The target is an endonuclease domain-containing protein from Deinococci: MSLTPIARQLRHAMTSEEYLLWQRLRRNQLGVKFRRQEPIGRYIVDFVCFEHRVIIEADGSHHLNNPADKARDAFFASQGFVVLRFWNSDIRDNLEGVLTAIQNTISQRSR

The starting binder is a nanobody: QWQLVESGGGLVQAGGSLRLSCTASGFTVEDNSMGWYRQTAGNEREWVAFIFQNGATGYADSVKGRFTISRDNAKNTVYLQMNSLKPEDTAVYYCAATDRSIDSYSWGQGTPVTVSS

Numbering runs sequentially along each chain, without an antibody scheme. The site spans the target's Gly60–Leu64 loop, its Leu84–Trp87 strand and a mostly helical stretch from Asn88 to Asn104. All three of the nanobody's binding loops (CDR1, CDR2 and CDR3) reach it, helped by the framework.

Every structure and outcome here is computed, and none is measured. Each mutant is made from the incumbent, the best design so far, and compared with it.

## Mutant 1: two CDR2 positions

What do Phe52Trp and Thr57Val do together?

Result: Predicted binding is greatly reduced. Binder Phe52 sits against target Phe86, Asp90, Gly97, Val98 and Ala101, while binder Thr57 hydrogen-bonds through its backbone to target Asn104. The mutant cannot be placed reliably on the target. Tryptophan may be too bulky for this snug spot, but either edit could be responsible.

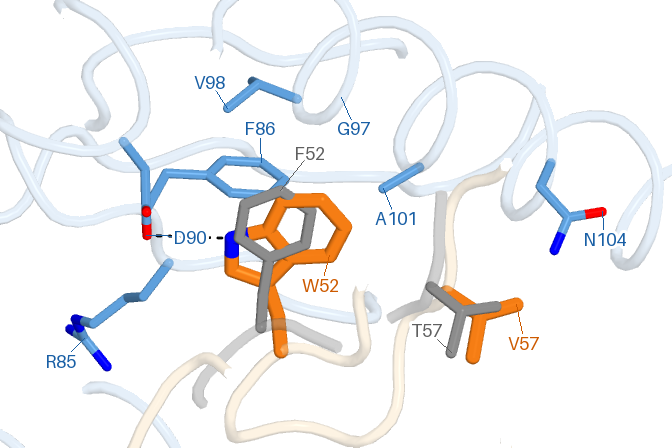
Phe52Trp and Thr57Val near target Phe86, Val98 and Asn104, with old side chains gray, new ones orange and target residues blue. Throughout, dashed lines are the polar contacts of just the one model drawn; the discussion ignores those that don't recur across predictions.

## Mutant 2: CDR1 and CDR3

How does the binder fare with Asn32Val in CDR1 and Arg100Asn in CDR3?

Result: Predicted binding is essentially unchanged. Both original residues lie against target Trp87, and the arginine also hydrogen-bonds to the target's Ser61–His63 segment. Valine only grazes the tryptophan, and the shorter asparagine bonds just to target His62. New contacts, from binder Asp31 to target Leu64 and binder Tyr37 to target Asp93, may compensate. Neither edit is kept.

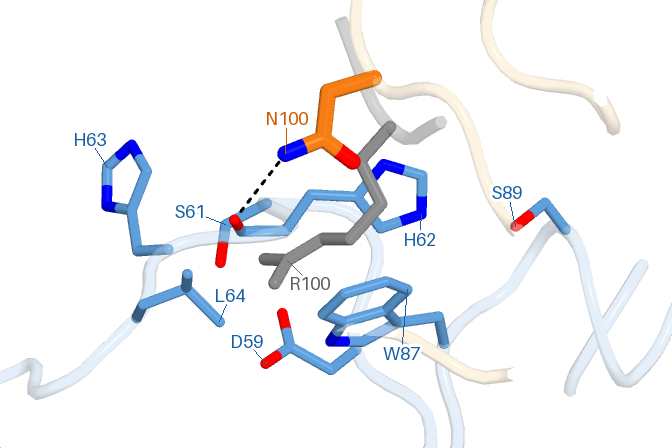
Arg100Asn beside target Ser61, His62, His63 and Trp87.

## Mutant 3: two new rings

What happens with Asn54His in CDR2 and Thr98Tyr in CDR3?

Result: The pair sharply reduces predicted binding. Binder Asn54 touches target Leu84 and hydrogen-bonds to the backbone of target Arg85. Binder Thr98 rests on target Trp87 and bonds to target Asp90. With rings replacing both small polar side chains, no convincing complex emerges, and this mutant alone cannot separate their effects.

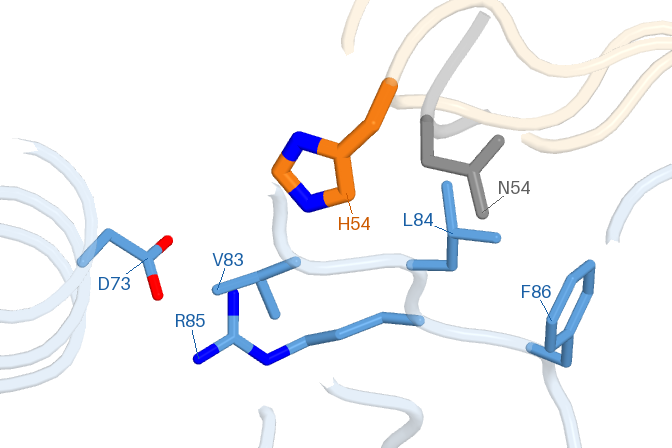
Asn54His beside target Leu84, Arg85 and Phe86.

## Mutant 4: tyrosine at 98

What does Thr98Tyr do alone?

Result: Predicted binding is reduced. Tyrosine trades threonine's contacts with target Trp87 and Asp90 for one with target Ser89, suggesting that the ring does not fit the same space. Binder Asp103 loses its backbone hydrogen bond to target Arg92, although binder Tyr59 gains one to target Thr100. The drop is milder than in mutant 3, implying that Asn54His adds harm there.

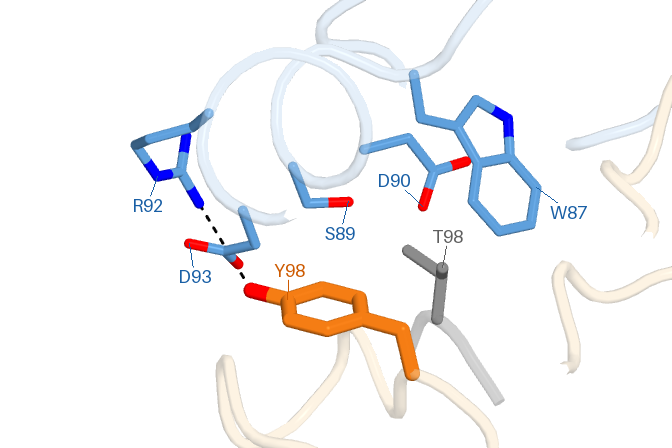
Thr98Tyr near target Trp87, Ser89 and Asp90.

## Mutant 5: positions 52 and 98

What if Phe52Trp accompanies Thr98Tyr?

Result: A large reduction in predicted binding follows. The original residues both contact target Asp90, but the mutant has no dependable bound arrangement to inspect. It fares worse than Thr98Tyr alone, which supports the idea that tryptophan crowds binder position 52.

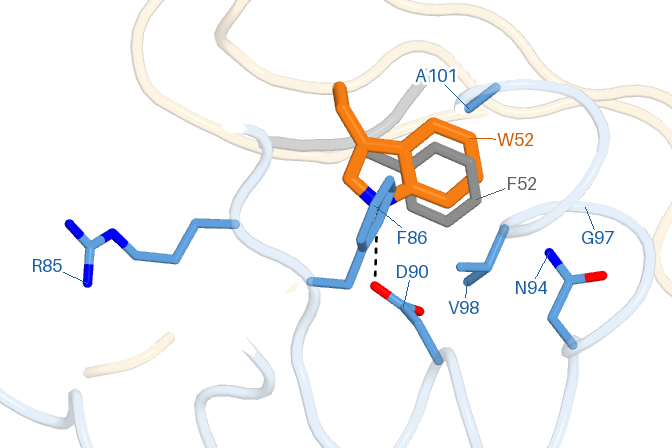
Phe52Trp among target Phe86, Asp90, Gly97, Val98 and Ala101.

## Mutant 6: positions 52 and 105

How about Phe52Tyr, with Tyr105Asn in CDR3?

Result: Predicted binding stays about the same. Binder Tyr52 preserves phenylalanine's packing and adds a hydrogen bond to the backbone of target Val98. However, binder position 105 lets go of target Asp93, and binder Asn54 loses its bond to target Arg85. Gains and losses may cancel, and the starting design remains the incumbent.

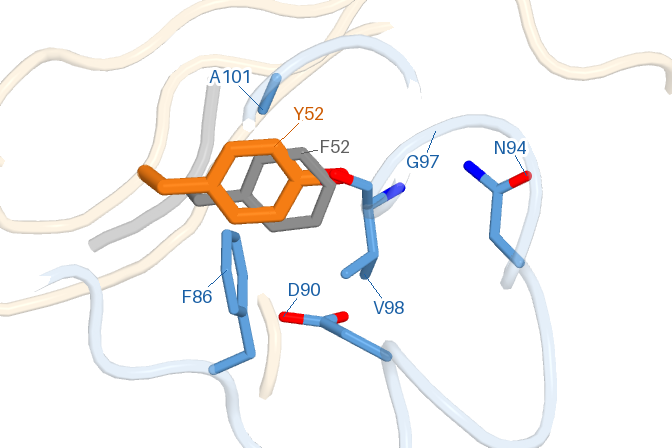
Phe52Tyr among target Phe86, Gly97, Val98 and Ala101.

## Mutant 7: phenylalanine at 98

What is the effect of Thr98Phe?

Result: This edit reduces predicted binding. Like tyrosine, phenylalanine meets target Ser89 instead of Trp87 and Asp90. Binder Asp103 again loses its backbone bond to target Arg92, and binder Tyr105 leaves target Asp93. The shared ring, rather than tyrosine's hydroxyl, is the likely problem.

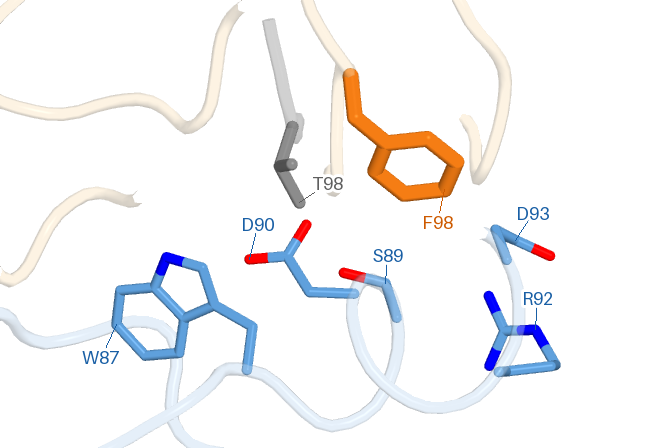
Thr98Phe near target Trp87, Ser89 and Asp90.

## Mutant 8: arginine at 104

What does Ser104Arg do in CDR3?

Result: Predicted binding is improved, and this mutant becomes the incumbent. Serine has no lasting target contact, while arginine lands near target Arg92, another positive charge, which does not explain the gain. The benefit may be indirect: binder Asp31 now touches target Leu64, and framework Tyr37 hydrogen-bonds to the backbone of target Asp93.

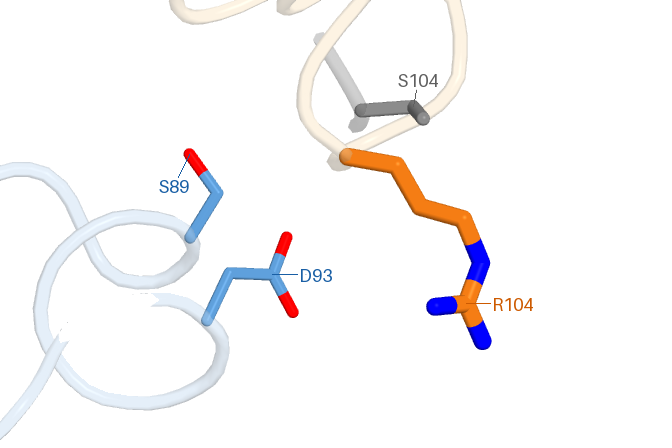
Ser104Arg near target Ser89 and Asp93.

## Mutant 9: lysine at 52

How does the interface respond to Phe52Lys?

Result: Predicted binding is severely reduced, and the mutant finds no trustworthy position on the target. Phenylalanine covers a largely nonpolar patch that includes target Phe86, Val98 and Ala101. Lysine lacks that flat face, and burying its charge there is probably costly, even with target Asp90 nearby.

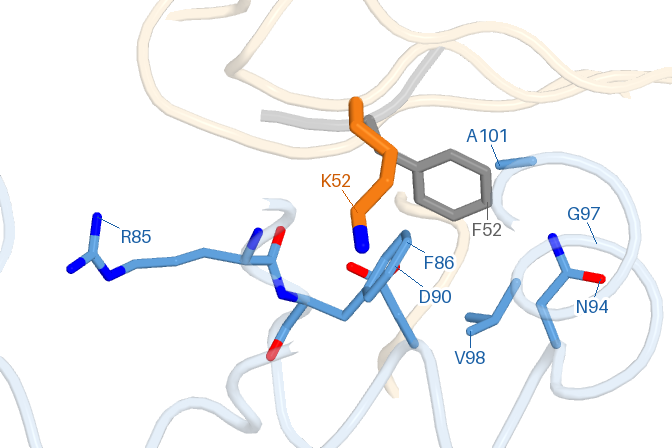
Phe52Lys, overlaid on the incumbent's pose, among target Phe86, Asp90, Val98 and Ala101.

## Mutant 10: alanine at 58

What comes of Gly58Ala in CDR2?

Result: The edit improves predicted binding and joins Ser104Arg in the incumbent. Glycine only skims the target helix, whereas alanine settles against target Gly97, Thr100 and Ala101, its methyl group apparently filling a small gap. Elsewhere, binder Asp31 gains a backbone hydrogen bond to target Trp87, and binder Arg104 and Tyr105 reach target Asp93 and Ser89, respectively.

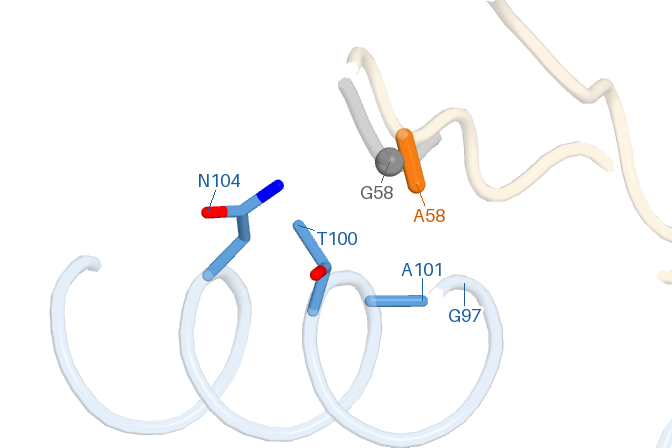
Gly58Ala facing target Gly97, Thr100, Ala101 and Asn104.

## Mutant 11: two CDR3 positions

How does Thr98Tyr fare alongside Asp103Ser?

Result: Predicted binding is greatly reduced. In this incumbent, binder Thr98 touches target Trp87 and Ser89, and tyrosine keeps only the latter. Binder Asp103 lies near the similarly charged target Glu17, and serine removes that pairing without making a stable contact of its own.

Binder Asp31 and Tyr37 lose their hydrogen bonds and framework Trp47 loses target Thr100, apparently outweighing new contacts from binder Phe50 and Tyr105. Tyrosine is a suspect given mutant 4, but serine's share is unknown.

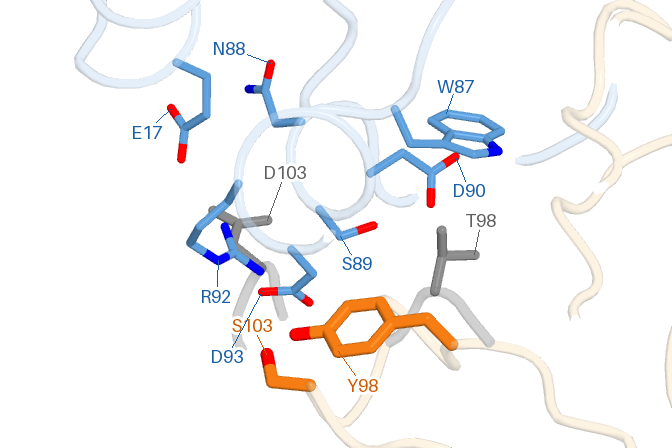
Thr98Tyr and Asp103Ser near target Glu17, Trp87, Ser89 and Arg92.

## Mutant 12: glutamate at 101

What happens when Ser101Glu adds a negative charge to CDR3?

Result: Predicted binding is effectively unchanged. Neither side chain engages the target consistently, so the charge probably has little to act on. The edit is not carried forward.

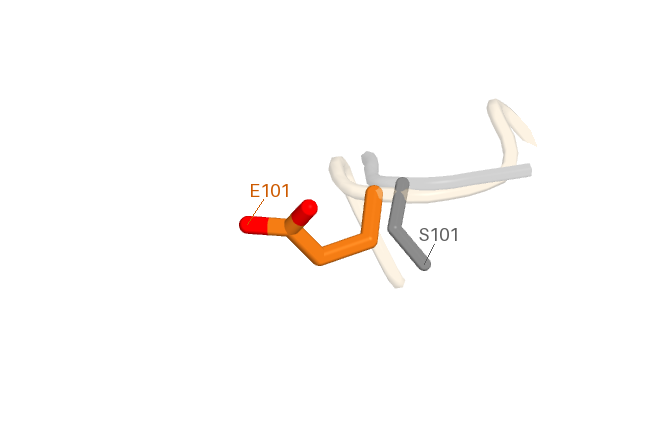
Ser101Glu, with no target residue close enough to be drawn.

## Mutant 13: serine at 98

What does removing a methyl group through Thr98Ser do?

Result: It leaves predicted binding about the same. Serine gives up target Ser89 but stays against target Trp87, which may be the more important partner. The incumbent stands.

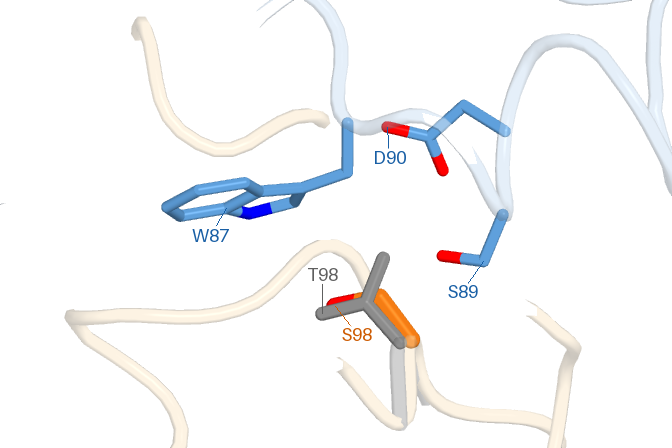
Thr98Ser near target Trp87, Ser89 and Asp90.

## Mutant 14: tyrosine at 33

What follows from Ser33Tyr in CDR1?

Result: Predicted binding is reduced by a wide margin. Binder Ser33 hydrogen-bonds to target Asp90, while the mutant yields no reliable complex. Tyrosine also has a hydroxyl, but carries it beyond a bulky ring, probably too far out to preserve that bond.

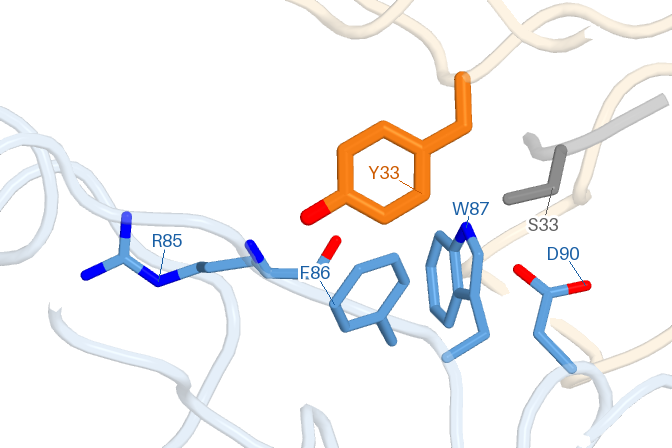
Ser33Tyr beside target Phe86, Trp87 and Asp90.

## Mutant 15: glutamine at 31

How does the binder take Asp31Gln in CDR1?

Result: There is no clear change in predicted binding, and the edit is set aside. Glutamine loses aspartate's contact with target Leu64 but retains the hydrogen bond to target Trp87. That bond uses the binder's backbone, which may explain the tolerance.

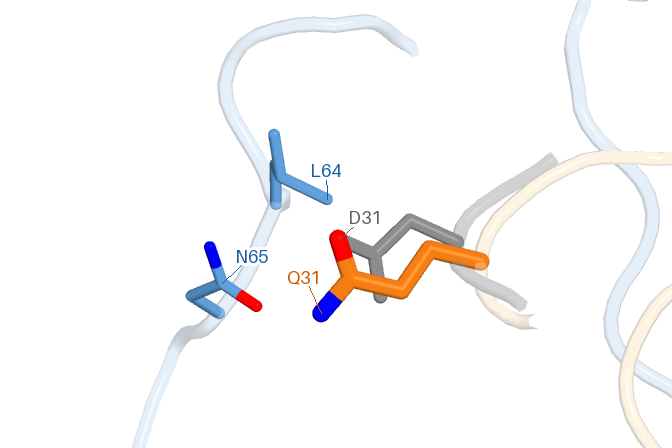
Asp31Gln near target Leu64 and Asn65.

## Mutant 16: positions 57 and 98

What do Thr57Ile and Thr98Ser do together?

Result: Predicted binding is improved, and both edits enter the incumbent. Binder Thr57 brushes target Ala101 and Asn104, and isoleucine brushes only the latter. Serine again keeps target Trp87 and drops Ser89. Binder Asn32 regains contact with that tryptophan as binder Asp31 loses its bond to it.

Thr98Ser alone is neutral, so isoleucine probably contributes, by itself or in combination. The contacts do not show how.

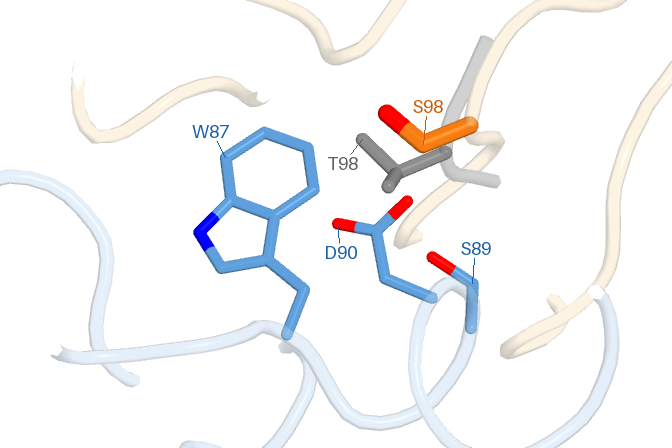
Thr98Ser beside target Trp87, Ser89 and Asp90.

## Mutant 17: isoleucine at 98

What is the effect of Ser98Ile?

Result: Predicted binding is roughly unchanged, so serine stays. Isoleucine holds on to target Trp87 and adds Ser89. Binder Asp103 gains a salt bridge and a backbone bond to target Arg92, but binder Arg104 approaches that same positive charge, and binder Asn32 and Tyr105 each lose some packing. These shifts plausibly balance.

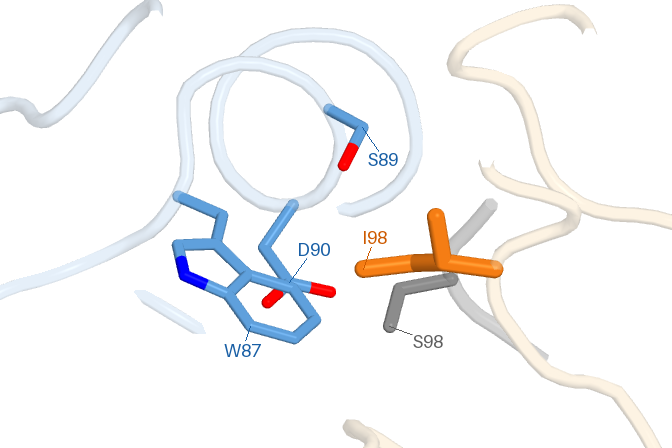
Ser98Ile near target Trp87, Ser89 and Asp90.

## What this target wants

The best design carries Thr57Ile, Gly58Ala, Thr98Ser and Ser104Arg: QWQLVESGGGLVQAGGSLRLSCTASGFTVEDNSMGWYRQTAGNEREWVAFIFQNGAIAYADSVKGRFTISRDNAKNTVYLQMNSLKPEDTAVYYCAASDRSIDRYSWGQGTPVTVSS

Its predicted binding is greatly improved over the start, and its interface is modelled with confidence.

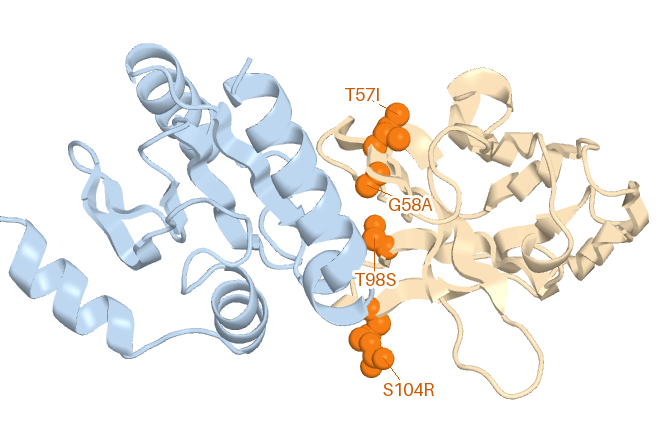
The final complex, with the target pale blue, the binder pale orange and the side chains that differ from the start as orange spheres.

Against the target's Phe86, Gly97, Val98 and Ala101 patch, the predictions favor a phenylalanine-sized ring at binder position 52. Tyrosine appears tolerated in the one pairing tried, whereas lysine and both tryptophan-containing mutants fare badly. Nearby, binder position 58 does better with alanine than glycine, and framework Trp47 covers more of the same helix. Isoleucine at binder position 57 is favored in company with Ser98.

Around target Trp87 and Asp90, the predictions favor compact side chains. Binder Ser33 supplies a short hydrogen-bond donor, and binder position 98 accepts serine, threonine or isoleucine, all of which stay on the tryptophan. Binder Asn54, bonded to the target strand's backbone, also looks worth keeping.

The rest of the modelled interface comes mainly from binder Asn32, Gln53 and Arg100 around target Trp87, and binder Tyr37, Arg104 and Tyr105 around target Asp93, with which Arg104 now forms a salt bridge. Binder positions 31 and 101 tolerate the edits tried. The main things the predictions advise against are a charge or an oversized ring at binder position 52, tyrosine at 33 and aromatic rings at 98.